# Mutating a minibinder against a DUF4329 domain-containing protein

The target is a DUF4329 domain-containing protein from Rhodobacterales.

Target sequence: MLKFAKMAVTLTPLFVPVTVTAQSAEELALVKEIFAELNPQSIAENKEYCGYIGLDDDGNLAFSEPTPGDSDSCLADDPVNIQVITTSYHTHAAFSPDYSSELPSGADMEGDEEEGTDGWVATPGGRLWYIDTEDMTTRQICGIGCVPSDPNFVAGDNGIIEQSYSYDELVIKLEE

Starting minibinder: RDVDGRPFSVRPDMSLDEQREIVAEVAAEAGDGAPLAEKRRLFLRFFSERYEREGRPWELVVR

The predicted pose of the binder on its target:
Amino acid sequence: MLKFAKMAVTLTPLFVPVTVTAQSAEELALVKEIFAELNPQSIAENKEYCGYIGLDDDGNLAFSEPTPGDSDSCLADDPVNIQVITTSYHTHAAFSPDYSSELPSGADMEGDEEEGTDGWVATPGGRLWYIDTEDMTTRQICGIGCVPSDPNFVAGDNGIIEQSYSYDELVIKLEE
Amino acid sequence: RDVDGRPFSVRPDMSLDEQREIVAEVAAEAGDGAPLAEKRRLFLRFFSERYEREGRPWELVVR
Repeated sequence: MLKFAKMAVTLTPLFVPVTVTAQSAEELALVKEIFAELNPQSIAENKEYCGYIGLDDDGNLAFSEPTPGDSDSCLADDPVNIQVITTSYHTHAAFSPDYSSELPSGADMEGDEEEGTDGWVATPGGRLWYIDTEDMTTRQICGIGCVPSDPNFVAGDNGIIEQSYSYDELVIKLEE
Repeated sequence: RDVDGRPFSVRPDMSLDEQREIVAEVAAEAGDGAPLAEKRRLFLRFFSERYEREGRPWELVVR
């Protein structure tokens, strides 16, 4: 029998296609834990909360103390526990039918680009967005209810929300 | 290209594994009890030296 070299088998796949992304499965799990606690607080207080994620002294993924903002803006304090910043995170406060809070804003993408970070956004509907500032796109990592949501949330008030936007598409959507 | 111990970001993004390699190099160089500001300076130095040695463009962003 000759094919005990077994054809090919071997190859593989030790590589799951983890292409991706600036985020990792480990970072995604941390972000969901952060927002599981933080999004309800953001909603109840109608305040954005913001901070950074990165590696601490030991090489462990960590997050900075959340900084409270106001209903539509947040400026994170300098992290005291992070050696190198990987990404930012923030929430969008409570649901309001008068605002397009279910999407990142153009300013969110611009601010992350200016800081040289990618970003994570939680929305009142419980969506989780990722902002990629190397190509200036954003995409829903998971949709409504992915993280805890506002009990007052009503789907559809922001029109159709796509899976992803380039920066230019997002600005156009936000002007509708 | 000194960050004076402040928090910073670099472009392009690195994988978490690459970041951890550099953090390990910093820990080996800095020794016990080095302050965070010194570790941040070392990280940036090792990152930039790696990228320059490999001819890869990079950019520093300081808050």

All structures and binding effects described here are predicted by computation rather than measured in a lab.

## R11->Y

The binder's R11, on its first strand, forms a salt bridge with target D118, hydrogen-bonds to G116, T117 and T133, and rests against E134. With tyrosine there, the design scores level with the start, which remains the working design.

Y11 keeps contact with target G116 and T133, but the salt bridge goes, and binder D13 lets go of target E134. The arginine's polar network seems to matter less than its extent suggests.

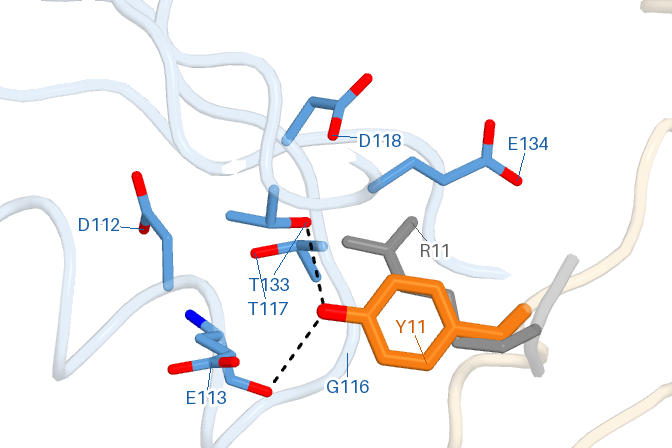
R11->Y near target G116, D118, T133 and E134, with the old side chain gray, the new one orange and target residues blue. Each close-up shows one of several predicted models, with close polar atoms joined by dashes; the text follows the consensus of the predictions, so the two can differ.

## L36->V

In the binder's second helix, L36 leans on target Q83. Shortening it to valine is predicted to leave binding about the same, so leucine stays. V36 only grazes target V80 and I82, suggesting that close packing here contributes little.

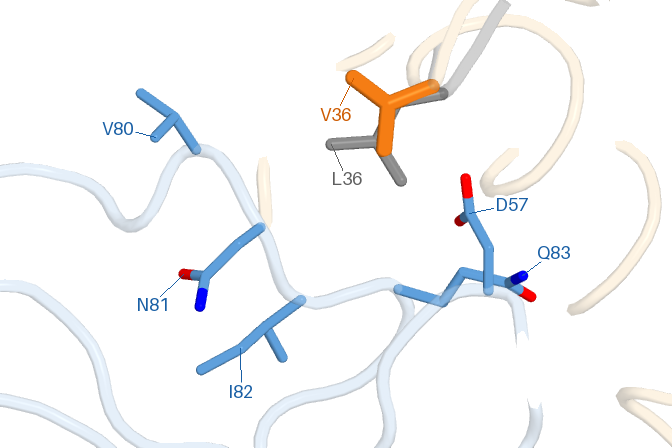
L36->V beside target V80, I82 and Q83.

## R20->V

R20, in the binder's first helix, makes a salt bridge with target E26 and a hydrogen bond to the backbone of G59. The valine design underperforms in silico and is set aside.

V20 loses both interactions and hardly reaches target L55 and G59. This site probably favors a long, positive side chain that can serve an acid and a backbone carbonyl at once.

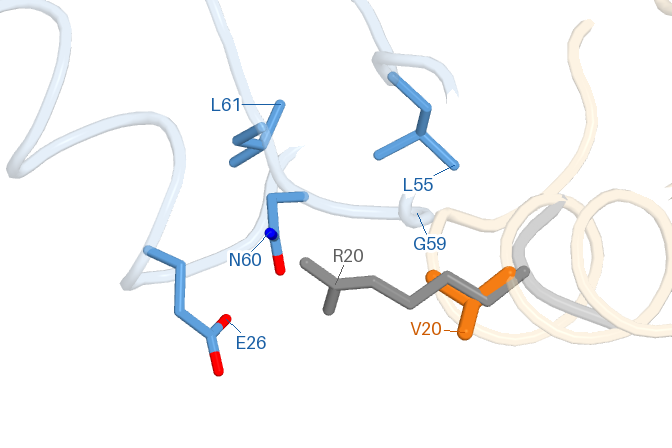
R20->V with target E26, L55 and G59.

## L16->Y and R20->E

Two mutations in the binder's first helix come together: L16, which sits against target E26 and L55, becomes tyrosine, and R20, the partner of E26, becomes glutamate. The pair scores below the working design and is dropped.

Y16 contacts target Q23, L55 and L61 and hydrogen-bonds to E27, while binder E20 merely brushes target G59. Replacing the salt bridge with a like charge is a plausible cause, though the tyrosine's own effect cannot be separated out.

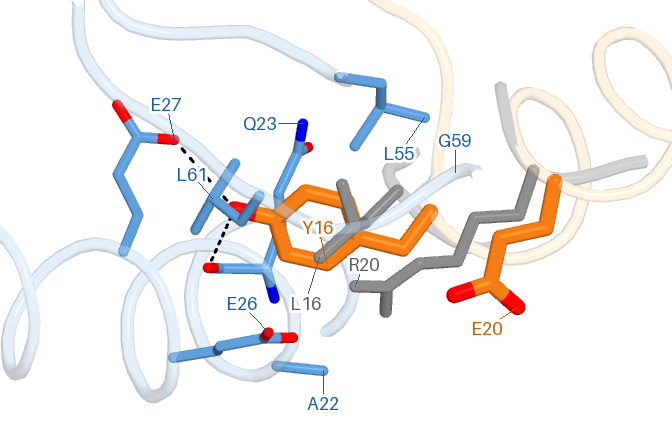
L16->Y and R20->E among target Q23, E26, E27, L55 and G59.

## M14->V

M14 lies in a binder loop and has no lasting contact with the target. Valine here is predicted to boost binding, and this becomes the working design.

V14 also stays off the target. Elsewhere, binder R11 gains a salt bridge with target E134, and binder V23 settles against target G59. The benefit may be indirect, with the branched valine restricting the loop's shape.

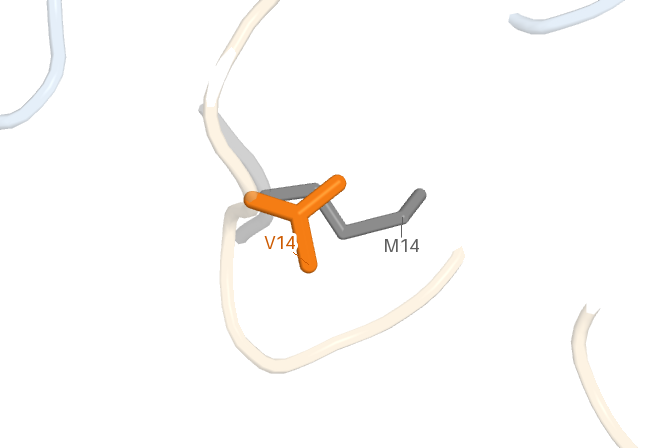
M14->V, with no target residue close enough to draw.

## L44->A and L60->I

Neither L44, in the binder's second helix, nor L60, on its second strand, touches the target consistently. With alanine at 44 and isoleucine at 60, the design outperforms the working design in silico by a wide margin. Both mutations are carried forward.

The new side chains make no steady target contact either, but binder S9 now meets target I85, and binder L16 meets target E26. Repacking within the binder may present its binding face better. Neither mutation can be credited alone.

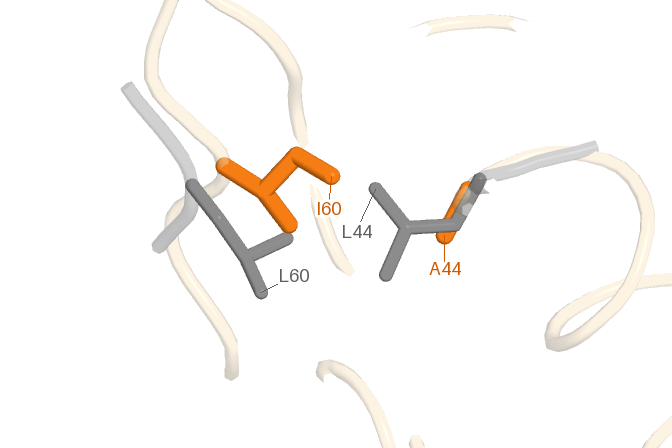
L44->A and L60->I, with no target residue near enough to show.

## V26->N

V26, in the binder's first helix, lightly touches target Q83. Asparagine at this position is predicted to diminish binding and is not kept.

N26 gains a hydrogen bond to Q83, but binder R20 and V23 lose their packing on target G59 and L55, respectively. A polar group must shed water to form such a bond, so the gain may be too small to offset looser packing along the helix.

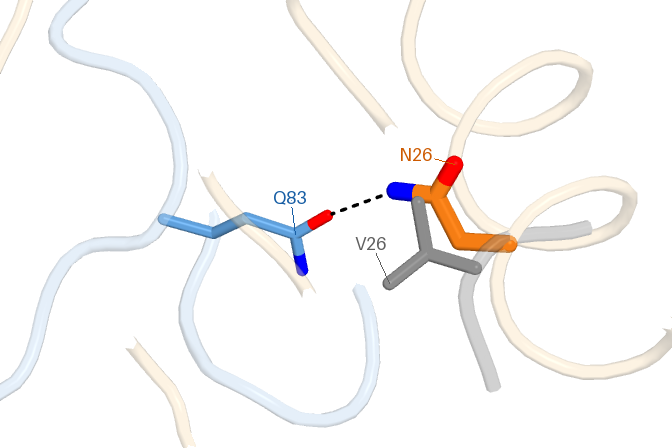
V26->N next to target Q83.

## F43->Q

From the binder's second helix, F43 lays its ring against target Q83 and V84. Glutamine in its place scores far below the working design, so phenylalanine stays.

Q43 still reaches both residues and even hydrogen-bonds to target Q83. The likely loss is the broad nonpolar face of the ring, which a flexible amide cannot supply.

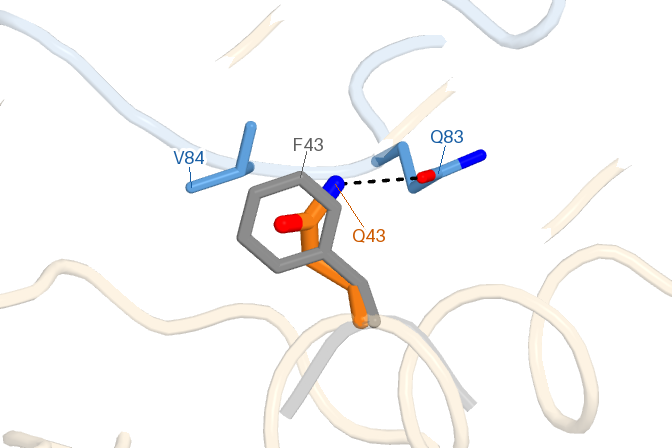
F43->Q against target Q83 and V84.

## S15->Q and R20->L

Binder loop residue S15, which skims target Q23, becomes glutamine. Binder R20, which engages target E26, L55 and G59, becomes leucine. The design underperforms severely in silico and is discarded.

Its placement on the target is too uncertain for new contacts to be read. Leucine cannot make the arginine's salt bridge, which probably contributes, but the change at 15 may matter too.

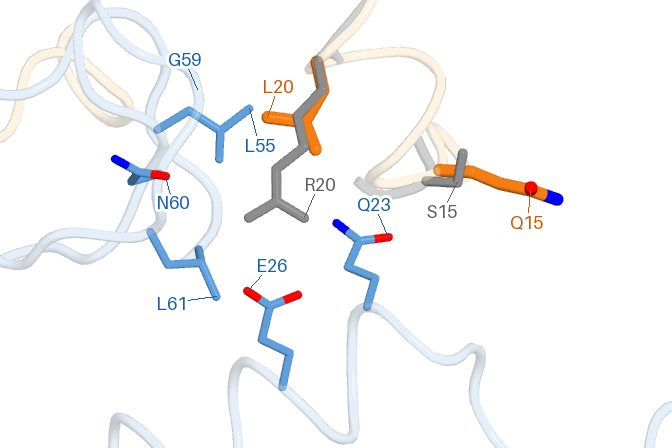
S15->Q and R20->L laid onto the earlier design's pose, near target Q23, E26, L55 and G59.

## P7->A

P7, just before the binder's first strand, rests on target D78 and P79. Alanine scores on a par with it, and the working design is unchanged. A7 keeps the contact with P79, so the proline ring and its contact with D78 appear dispensable.

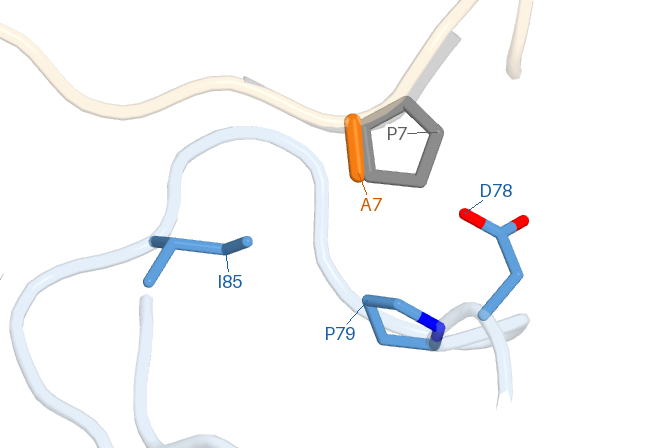
P7->A near target D78, P79 and I85.

## V26->M

This design puts methionine in place of binder V26, at the fringe of target Q83. The mutation is predicted to diminish binding sharply, and valine is retained.

M26 gets no firmer hold on Q83, while binder L16 loses target Q23 and binder R20 loses its packing on target L55 and G59. Taken with the asparagine result, this suggests that a compact nonpolar residue here helps seat the first helix.

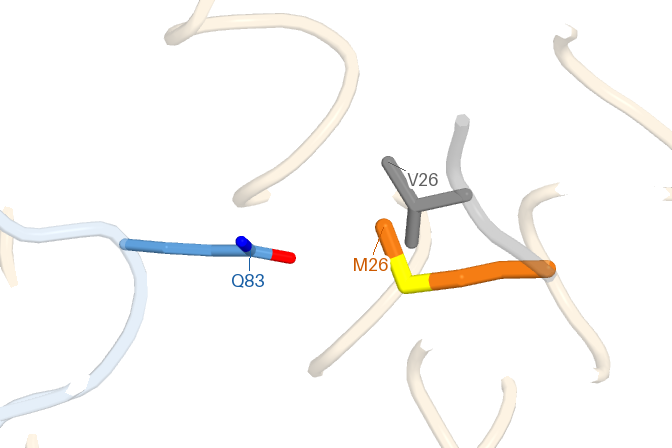
V26->M beside target Q83.

## R40->W

R40, in the binder's second helix, hydrogen-bonds to the backbone of target P79 and I82 and lies against Q83. With tryptophan, the design scores far below the working design and is rejected.

W40 bonds to the backbone of target I82 and Q83 but no longer to P79, and binder L36 and F43 both lose contact with Q83. Arginine can donate hydrogen bonds in several directions, whereas the rigid indole probably fits this loop poorly and displaces its neighbors.

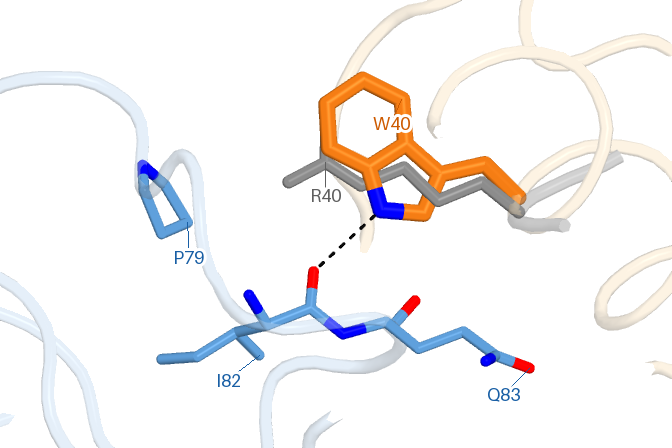
R40->W with target P79, I82 and Q83.

## S9->A

On the binder's first strand, S9 touches target I85 and hydrogen-bonds to the backbone of E115 and G116. Removing its hydroxyl leaves predicted binding essentially unchanged, and serine stays.

A9 retains only the contact with I85. The lost hydrogen bonds may be worth little more than those that water would make instead.

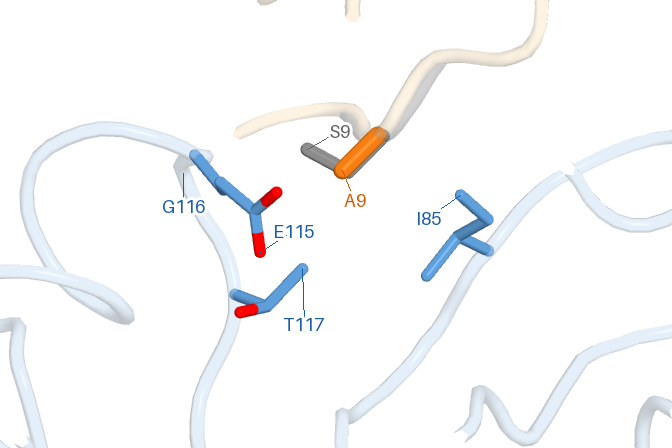
S9->A near target I85, E115 and G116.

## P12->A

P12, in the loop after the binder's first strand, makes glancing contact with target E134. The alanine design outperforms the working design in silico and takes its place.

A12 is just as peripheral. Binder V23 gains contact with target D57, while binder R11 gives up its salt bridges to target D118 and E134 and its hydrogen bond to T117. Removing proline's backbone constraint may let the binder settle differently, though the contacts alone do not explain the gain.

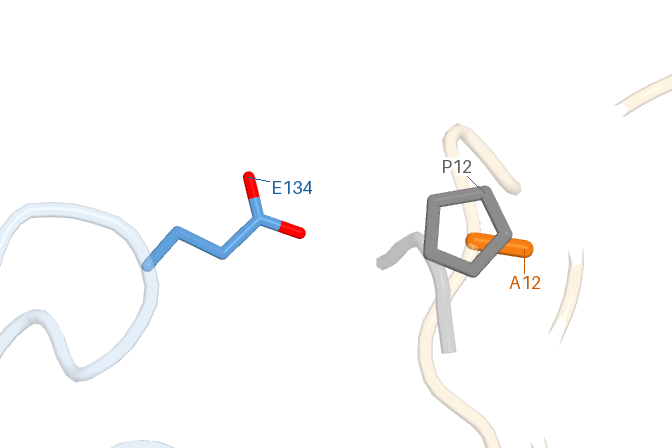
P12->A next to target E134.

## F43->L

Binder F43, seated on target Q83 and V84, now becomes leucine. This design underperforms heavily in silico and is not adopted.

L43 touches the same residues, but in the first helix binder V23 loses target L55 and D57, and binder R20 loses its packing on target G59. Since glutamine also fares poorly, the position seems to need the ring's size and flat shape, beyond simple hydrophobicity.

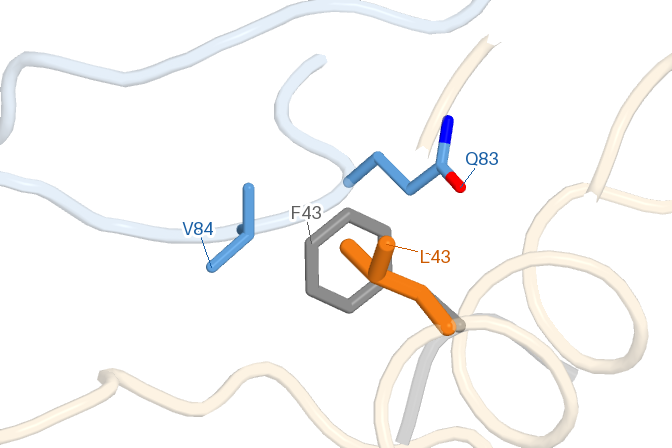
F43->L against target Q83 and V84.

## Q19->L

Q19, in the binder's first helix, sits loosely among target Q23, L55, V84 and T86. Leucine scores about even with it, so glutamine remains. L19 only brushes target L55 and T86, and presumably buries too little surface to profit from being nonpolar.

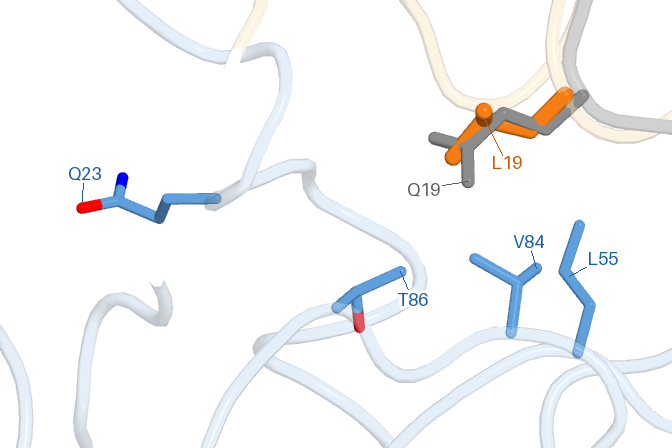
Q19->L among target Q23, L55, V84 and T86.

## R63->Q

The binder's C-terminal R63 has only faint contact with target D78 and E115 in the working design. Glutamine is predicted to make no appreciable difference to binding and is not carried forward.

Q63 lies against target I85 and E115 and hydrogen-bonds to the latter's backbone. Chain ends are often mobile, which may be why these contacts add so little.

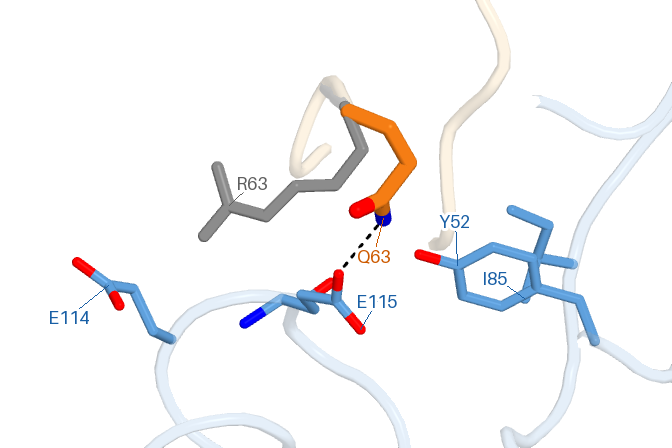
R63->Q near target Y52, I85 and E115.

## F8->M and R20->N

F8, on the binder's first strand, covers target V84 and pairs backbone to backbone with I85. It becomes methionine, while binder R20, which holds target E26, L55 and G59, becomes asparagine. The combination scores far below the working design and is dropped.

No reliable bound arrangement emerges. Asparagine lacks arginine's reach and charge, and methionine lacks the aromatic ring, so either or both could be responsible.

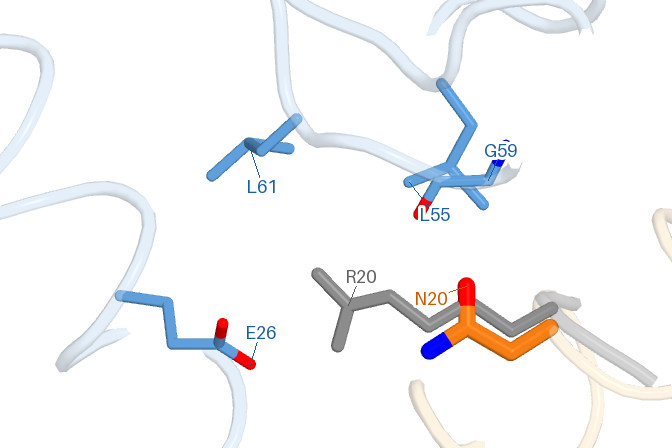
R20->N in the variant laid onto the earlier design's pose, with target E26, L55, G59 and L61.

## S15->V

S15 comes just before the binder's first helix and is only marginally in touch with target Q23. Valine here is predicted to diminish binding greatly, so serine is kept.

The binder shifts on the target, and V15 finds no stable partner. Binder L16, V23 and L36 lose target Q23, D57 and V80, respectively. Serine often caps the start of a helix, a job that suits neither valine nor the glutamine tried earlier, so its role may be structural.

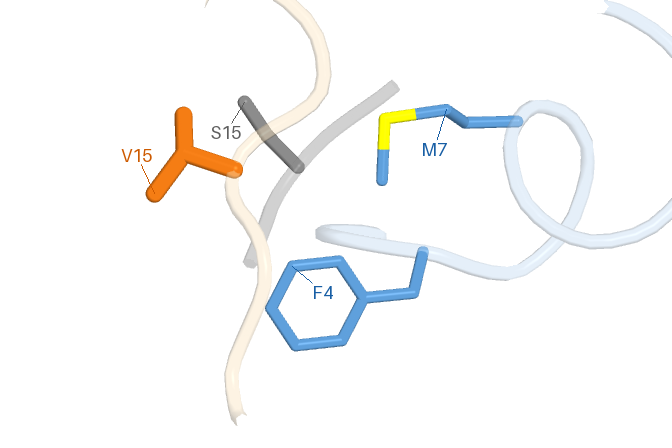
S15->V with the old binder laid onto the new pose, near target F4 and M7.

## The best design

The best design carries P12->A, M14->V, L44->A and L60->I, and it scores far above the start. None of these side chains makes substantial contact with the target, so they probably act through the binder's own shape.

Final sequence: RDVDGRPFSVRADVSLDEQREIVAEVAAEAGDGAPLAEKRRLFARFFSERYEREGRPWEIVVR

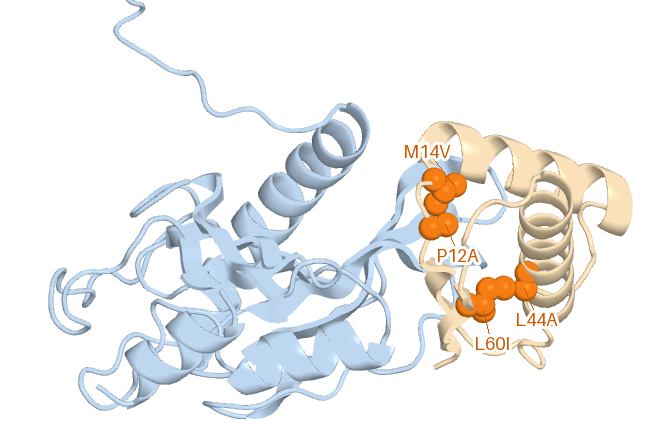
The whole final complex, with the target pale blue, the binder pale orange and the side chains that differ from the start as orange spheres.

## What this target wants from a binder

The predictions favor a binder that grips the target's stretch from P79 to I85. That calls for an aromatic ring at binder position 43, over target Q83 and V84, and an arginine at 40 to bond with the target's loop backbone. Binder F8 adds packing and strand pairing here, although it is never mutated alone.

On the neighboring patch, they favor arginine at binder position 20, linking target E26 and G59. Every design that replaces it scores lower. In the modelled complex, the binder's nonpolar L16 and V23 cover target L55, and its K39 pairs with target D57, though their separate contributions are untested.

Behind these contacts, the predictions favor alanine at binder position 12, valine at 14 and 26, serine at 15, and A44 together with I60. Positions 7, 9, 11, 19, 36 and 63 each tolerate the one substitution tried. The changes to avoid are replacing R20 or R40, removing the ring of F43, disturbing S15, and putting a polar or longer residue at 26. An extra hydrogen bond does not by itself improve predicted binding.